The target is a UBA domain-containing protein from Strongyloidea, and the sequence used here may be just one domain of it. The site lies toward the C-terminal end, where short helices and the loops beside them present a mix of hydrophobic side chains, polar side chains and exposed backbone.

Target sequence: MYFLGYHSIAIVNVRYFATEAIKLKYQDPEVLYASQLEQLAGMGFSNRAQNIAALRASFGDLNAAVERLLNSP

The binder is a nanobody (VHH), with this starting sequence: QVQLVETGGGLVQAGGSLRLSCAASGSAVSGKNFGWFRQAPGKEREFVATITAIGRITYYADSVKGRFTISRDNGKNMVYLQMHSLKPEDTAIYYCAAWKVQTSPSEKPTAYWGQGTQVTVSS

This is the structural model for those sequences.
Amino acid sequence: MYFLGYHSIAIVNVRYFATEAIKLKYQDPEVLYASQLEQLAGMGFSNRAQNIAALRASFGDLNAAVERLLNSP
Amino acid sequence: QVQLVETGGGLVQAGGSLRLSCAASGSAVSGKNFGWFRQAPGKEREFVATITAIGRITYYADSVKGRFTISRDNGKNMVYLQMHSLKPEDTAIYYCAAWKVQTSPSEKPTAYWGQGTQVTVSS
């Protein structure tokens, strides 16, 4: 009966993804986004805390972070 | 108030060149960072090139490195984007943007945007 096995696999996958998301959330952003932080500083975005916040919100996507910094309230 | 006006867009064949200009009016521009951004139909706007107020440090998107050059003339309140070796994927509306250097964590950036100029690269 593979229906029960399918259900168990789905539950394990959900827990696994949740655990990995928590680990990413708590990683040191100075290590996690070191390259992107250097690039933002070089572009003239000098507020380190705001740069980190933008990179977290954009999951490390540099282009999305720049848009957030320029258009965020 | 700062107003930015882009000019120099147009239709060009692949492999060709264009020079975009961004004229700034209003407040002095020497204390601001500038950038060129572009948006193709149906796509998100992306940065192309930036140049800082202090040190004139330039930064380029990987897709344009070696082909595009950003520069500024503070005496004329102008920012330029020289584009060479143009490709069809460079087709977009190009925007000039300016922003102040932020000095505190609570300070919101103040950004100014132009209305854009169309660049169309035909194959």

Residues are numbered sequentially along each chain, with no antibody numbering scheme. All structures and binding effects described here are computed, and none has been measured.

At the outset, the nanobody uses both its loops and its framework. Framework residues F37, F47 and W113 lie against a hydrophobic surface that includes the target's M43, V66 and L70, while framework R45 forms a salt bridge with the target's E67. CDR1 and CDR2 gather around the target's Q39 to G44, and CDR3 reaches from the target's F45 and Q50 to its C-terminus. Each step makes one swap in the running best, which is initially the starting design.

The first step is A111→S, in the binder's CDR3, where the alanine rests against the target's L70. The mutation is predicted to compromise affinity severely, and it is dropped. The variant has no reliable docked arrangement, so its contacts cannot be read. Serine adds only a hydroxyl, but a polar group pressed against a leucine may give up its water without finding a partner in return.

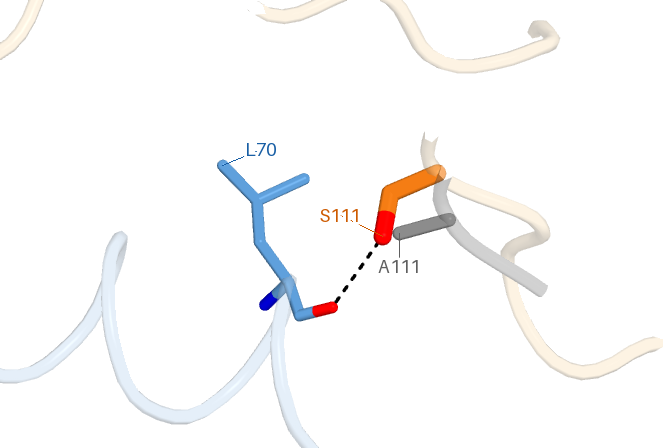
A111→S beside the target's L70, with the old side chain in gray, the new one in orange and target residues in blue. Only one of the repeated predictions is pictured each time, with dashes for its possible hydrogen bonds; a bond that most other predictions lack is treated as absent in the text.

A111→F replaces the same small contact with L70 by an aromatic ring. Predicted affinity falls steeply, and the alanine stays. Again the complex cannot be modelled with confidence. Phenylalanine suits a leucine neighbor chemically, so the likely problem is a lack of room.

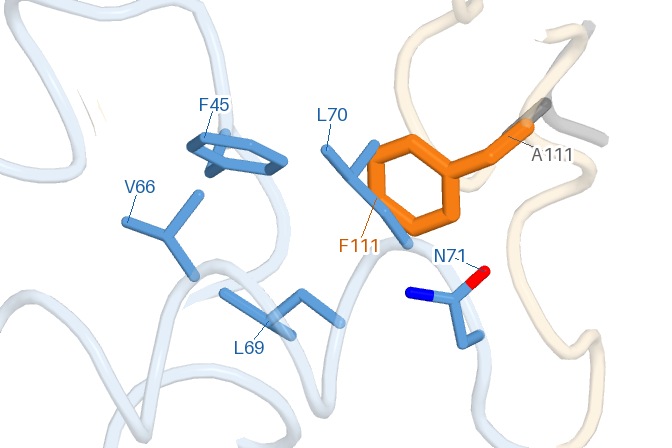
A111→F, with the variant laid onto the earlier design's pose, among the target's F45, V66, L69, L70 and N71.

Y59→Q moves to CDR2, where the tyrosine hydrogen-bonds to the target's Q39 and lies against both Q39 and M43. This swap in the binder is predicted to strengthen binding, and it is carried forward into the running best. The glutamine gives up Q39 and settles against the target's G42 and M43, while the binder's P109, over in CDR3, gains contact with the target's L69. A slimmer, more flexible side chain may let the whole nanobody seat itself better. Losing a hydrogen bond, then, need not make a design worse.

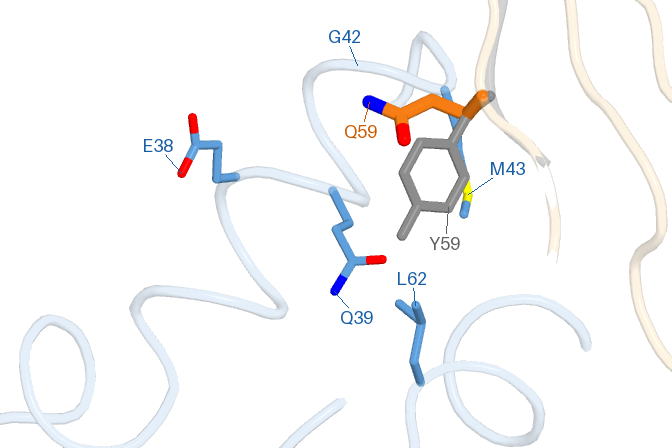
Y59→Q near the target's E38, Q39, G42, M43 and L62.

N33→K alters the CDR1 asparagine that hydrogen-bonds to the backbone of the target's G44. Against the target, this variant is predicted to perform far worse than the running best, and it is set aside. No dependable binding geometry emerges. Lysine can donate hydrogen bonds, but it is probably too long to place its charged tip where the compact amide sat.

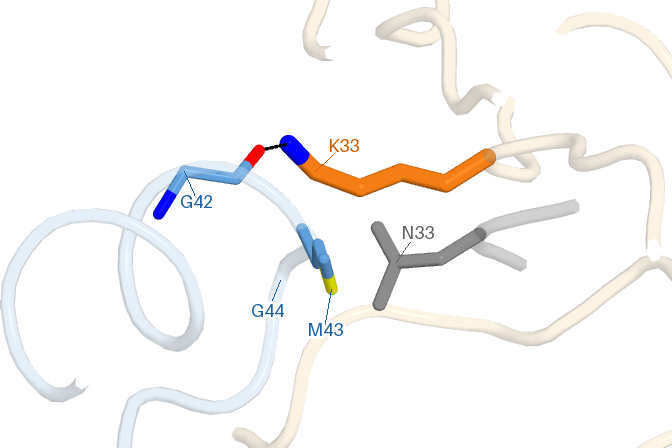
N33→K next to the target's G42, M43 and G44.

I57→S changes a CDR2 residue that only grazes the target's G42. The mutation is predicted to leave affinity about the same, and it is not kept. The serine makes equally faint contact, and the binder's K108 no longer leans on the target's P73. Since a branched hydrophobic group can give way to a small polar one, this position probably contributes little.

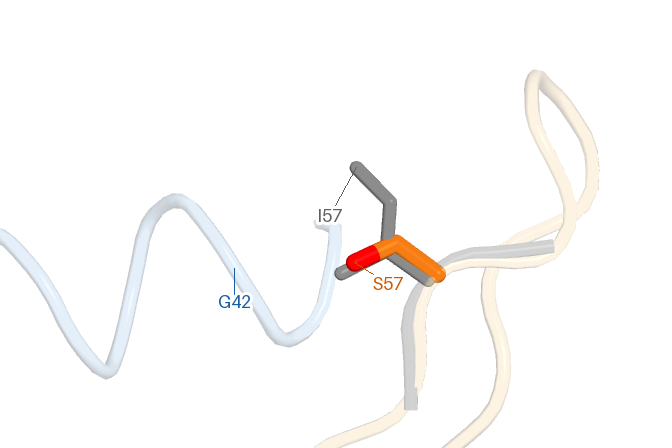
I57→S beside the target's G42.

N33→M returns to the asparagine bonded to the G44 backbone, this time with an uncharged replacement. Predicted affinity drops sharply, so the asparagine remains. The methionine lies against the target's M43 and G44, and its neighbors rearrange. The binder's Q59 shifts from G42 to Q39, bonding to its backbone, and the binder's W99 bonds to the backbone of M43. Meanwhile the binder's T52 loses M43 and its P105 loses a backbone bond to the target's Q50. The new contacts apparently cannot make up for a well-placed amide and the fit around it.

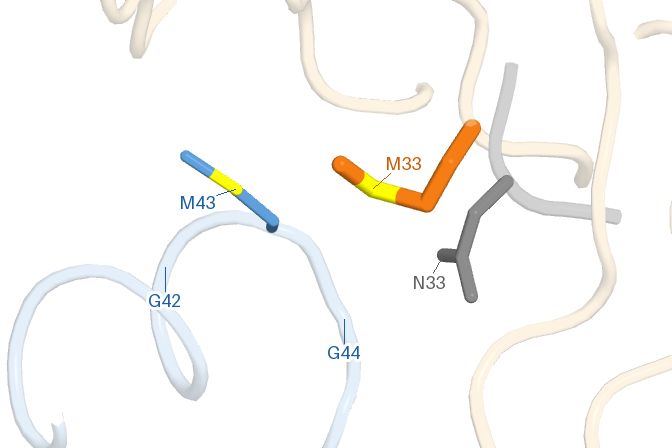
N33→M next to the target's G42, M43 and G44.

S106→N concerns a CDR3 serine that brushes the target's N47 and Q50. This swap is expected to leave binding essentially as it is, and the running best is unchanged. The asparagine only skims Q50, while the binder's P105 loses its bond to Q50 and its P109 loses touch with L69. Those contacts seem able to come and go at little cost.

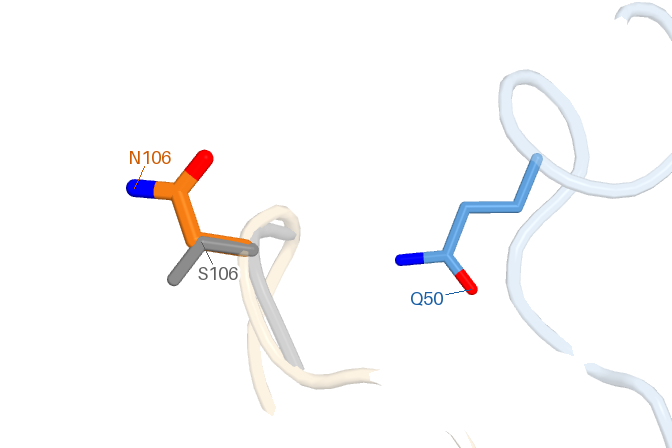
S106→N near the target's Q50.

A111→L puts a mid-sized aliphatic side chain where the binder's alanine meets the target's L70. The variant is predicted to do far worse than the running best and is discarded. It yields no trustworthy pose. Taken together, serine, phenylalanine and leucine suggest that this position needs to be both small and nonpolar.

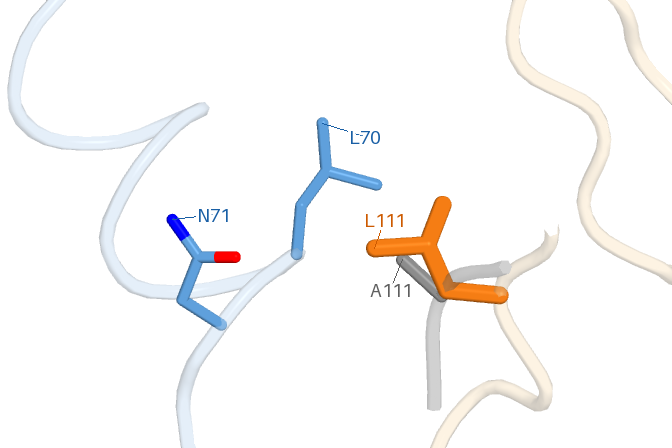
A111→L beside the target's L70 and N71.

S106→R introduces a long, positively charged side chain where the serine lightly meets the target's N47 and Q50. The mutation is predicted to have little effect on affinity, and it is not adopted. Arginine stays just as marginal to those residues. The position probably has open solvent beside it, which would explain why neither size nor charge matters much.

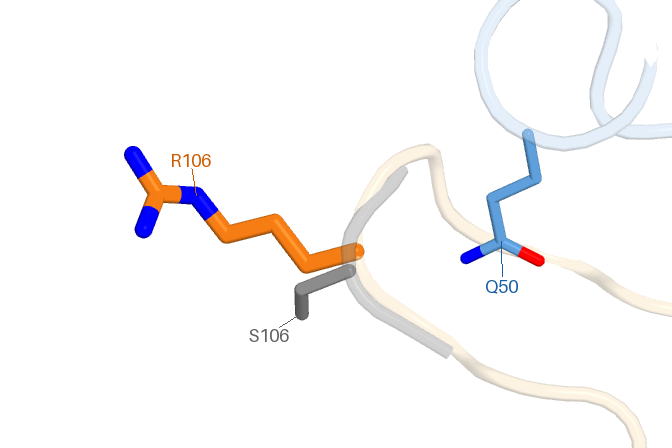
S106→R near the target's Q50.

T52→Y enlarges a CDR2 threonine that sits against the target's M43. Modelled affinity goes down by a large margin, and the threonine is retained. The tyrosine lies on the target's G44 instead of M43, and the binder's Q59 picks up contact with Q39. The ring likely cannot fit where the threonine did, so it abandons the methionine and crowds the turn that the binder's N33 recognizes.

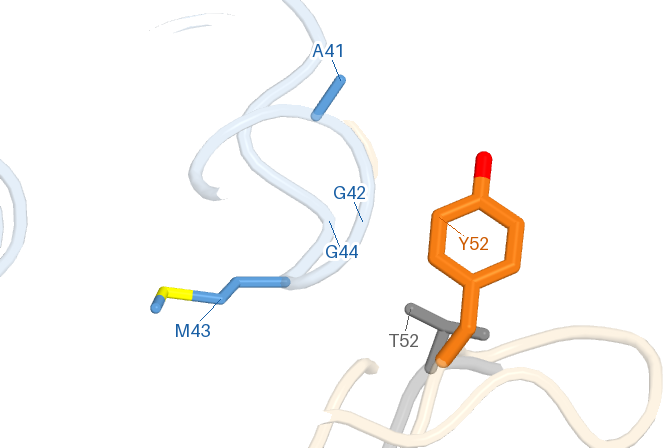
T52→Y alongside the target's A41, G42, M43 and G44.

P105→F replaces a CDR3 proline whose backbone hydrogen-bonds to the target's N47 and Q50. In the binder, this swap is predicted to leave binding roughly unchanged, and it is not carried forward. The phenylalanine finds no lasting contact with the target, and the binder's P109 comes away from L69. Even the loss of those backbone bonds is tolerated, suggesting that this stretch of the loop is an adaptable edge of the interface.

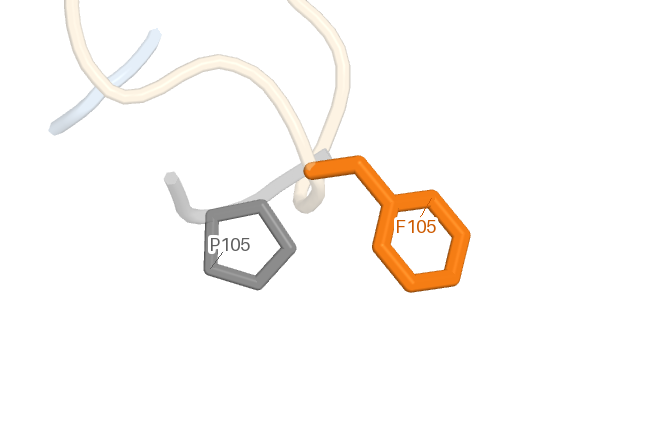
P105→F, with the old binder laid onto the new pose and no target residue close enough to be drawn.

K108→N shortens a CDR3 lysine that rests on the target's terminal P73 and hydrogen-bonds to its backbone. The variant is predicted to perform on par with the running best, which keeps its lysine. Asparagine preserves the interactions with P73 and adds a hydrogen bond to the target's Q50, while the binder's P105 loses its own bond to Q50. This may be an even trade, and the positive charge appears dispensable.

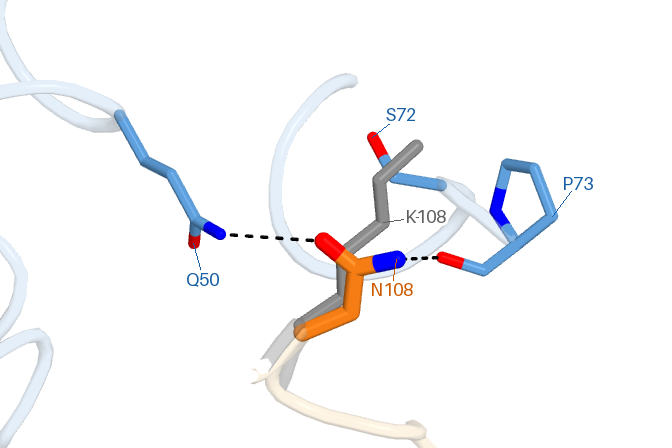
K108→N among the target's Q50, S72 and P73.

W99→T acts on the CDR3 tryptophan that lies against the target's F45 and L70. The mutation is predicted to cost a great deal of affinity, and it is dropped. The variant cannot be placed on the target with any confidence. An indole is broad enough to span hydrophobic residues from a loop and a helix at once, whereas threonine would probably leave a gap between them.

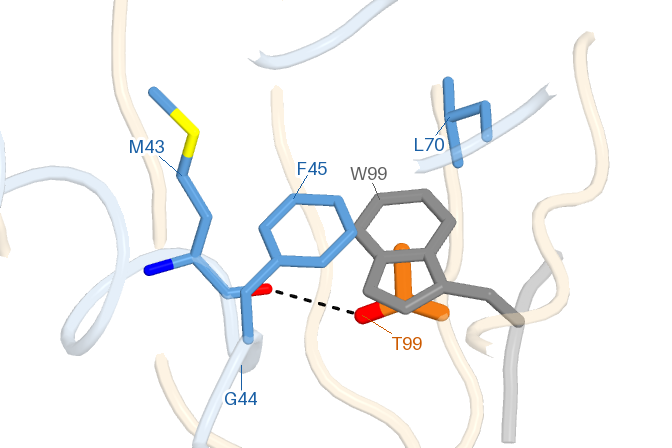
W99→T near the target's M43, G44, F45 and L70.

N33→D keeps the shape of the asparagine bonded to the target's G44 backbone but turns its amide into a carboxylate. Predicted affinity is far lower, and the swap is not kept. The aspartate makes only glancing contact with M43 and G44. Farther away, the binder's K108 and W113 lose their hydrogen bonds to the target's P73 and N71, respectively. If the asparagine donates to a backbone carbonyl, aspartate cannot stand in, since it normally only accepts. Lysine, methionine and aspartate together point to a need for a short, neutral hydrogen-bond donor.

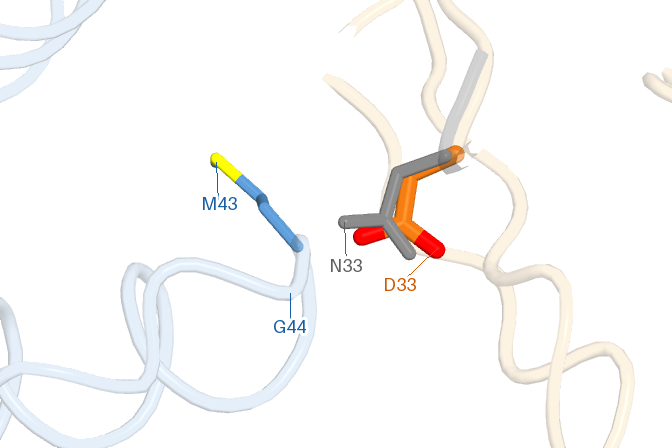
N33→D next to the target's M43 and G44.

I57→P places a rigid ring in CDR2, where the isoleucine just reaches the target's G42. This swap is expected to leave binding much as it is, so the isoleucine stays. Proline sits more firmly on G42, but the binder's T52, P105 and P109 lose their contacts with the target's M43, Q50 and L69, respectively. As with serine, the identity of this side chain seems to matter little. The result also suggests that losing the T52 contact cannot alone explain the penalty for tyrosine at that position.

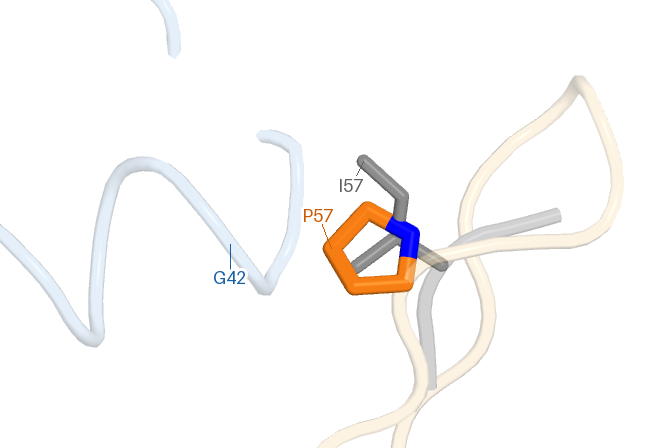
I57→P beside the target's G42.

W99→G removes the whole side chain that bridges the target's F45 and L70. The variant is predicted to perform far worse than the running best and is set aside. As with threonine, no credible pose results. Glycine may also loosen the loop, but the simplest reading of both swaps is that the interface depends on the tryptophan's large hydrophobic surface.

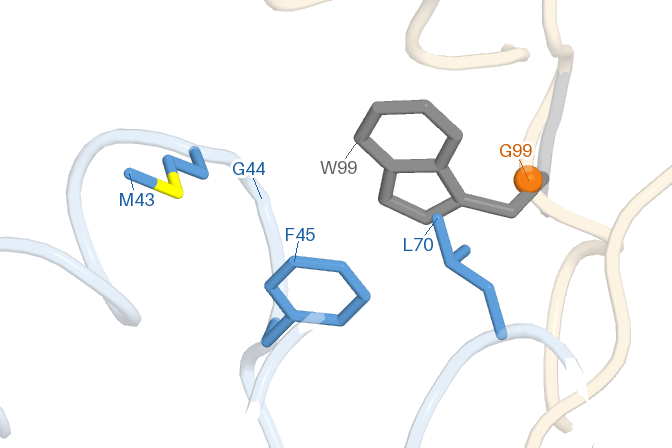
W99→G, with the variant laid onto the earlier design's pose, near the target's M43, G44, F45 and L70.

Q59→D revisits the CDR2 glutamine that lies against the target's G42 and M43. The mutation is predicted to reduce affinity, and the glutamine is retained. Aspartate keeps M43 and hydrogen-bonds to Q39 but leaves G42. The binder's P109 also loses the target's F45 and L69, and its P105 loses the bond to Q50. A negative charge may be unwelcome beside the methionine and the target's nearby E38. Tyrosine and aspartate both bond to Q39 and both trail glutamine, so fitting against G42 and M43 seems to be worth more.

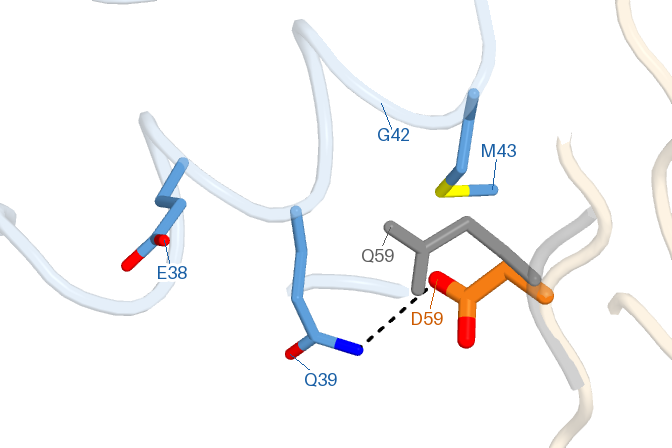
Q59→D near the target's E38, Q39, G42 and M43.

E107→D trims a methylene from a CDR3 glutamate whose backbone hydrogen-bonds to the target's Q50. Predicted affinity goes up, and the swap joins Y59→Q in the running best. The aspartate makes the same backbone bond, so the contacts do not explain the gain. One possibility is that the shorter side chain steadies the loop in its bound shape.

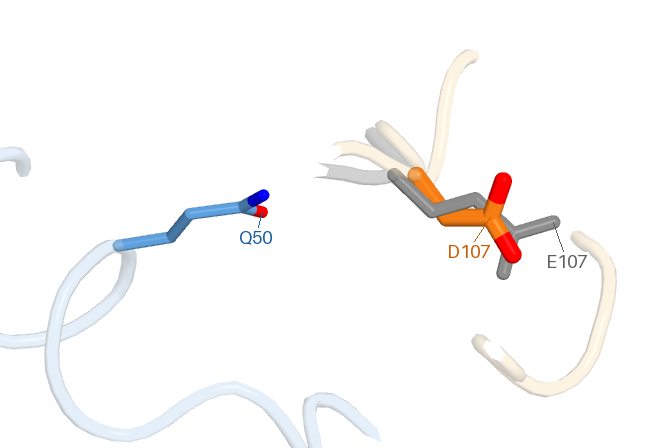
E107→D near the target's Q50.

T50→I exchanges a CDR2 threonine that touches the target's M43 for a larger, fully hydrophobic residue. This swap in the binder is predicted to weaken binding greatly, and it is discarded. Isoleucine still lies against M43, so the contacts offer no clear reason. The extra bulk may be too much for a close fit, or the threonine's hydroxyl may help organize the binder itself.

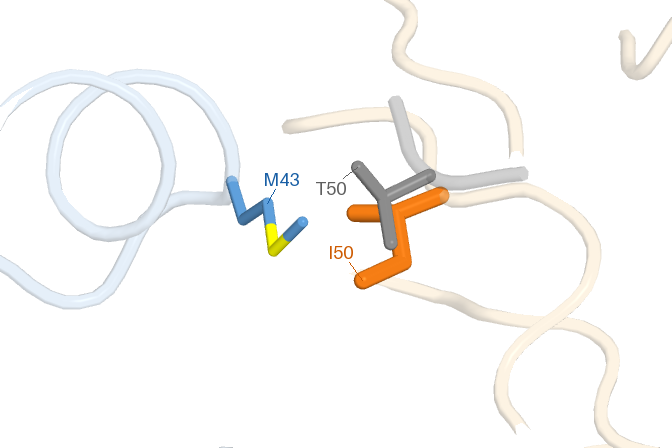
T50→I beside the target's M43.

The best design overall carries Y59→Q/E107→D. It is predicted to bind far better than the starting nanobody, although its modelled interface is only moderately confident.

Final sequence: QVQLVETGGGLVQAGGSLRLSCAASGSAVSGKNFGWFRQAPGKEREFVATITAIGRITQYADSVKGRFTISRDNGKNMVYLQMHSLKPEDTAIYYCAAWKVQTSPSDKPTAYWGQGTQVTVSS

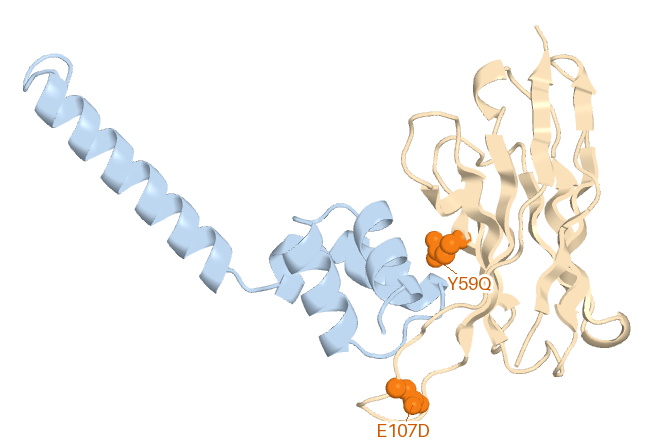
The whole final complex, with the target in pale blue, the binder in pale orange and the side chains that differ from the start as orange spheres.

Against this target, the predictions favor close coverage of the hydrophobic surface formed by M43, F45 and L70, using side chains of just the right size. The binder needs a large aromatic like W99 to span F45 and L70, a small nonpolar residue like A111 against L70, and compact threonines at 50 and 52 beside M43. It also needs the neutral amide of N33 to bond with the target's G44 backbone. Framework residues F37, R45, F47 and W113 complete the modelled interface, but no step tests them.

Around that core, the predictions favor glutamine at binder position 59, against the target's G42 and M43, and aspartate over glutamate at 107, near the target's Q50. Binder positions 57, 105, 106 and 108 tolerate the swaps tried without benefiting from them. The changes to avoid are added bulk at 50, 52 or 111, a hydroxyl at 111, a small residue at 99, a negative charge at 59, and a long or charged side chain in place of N33.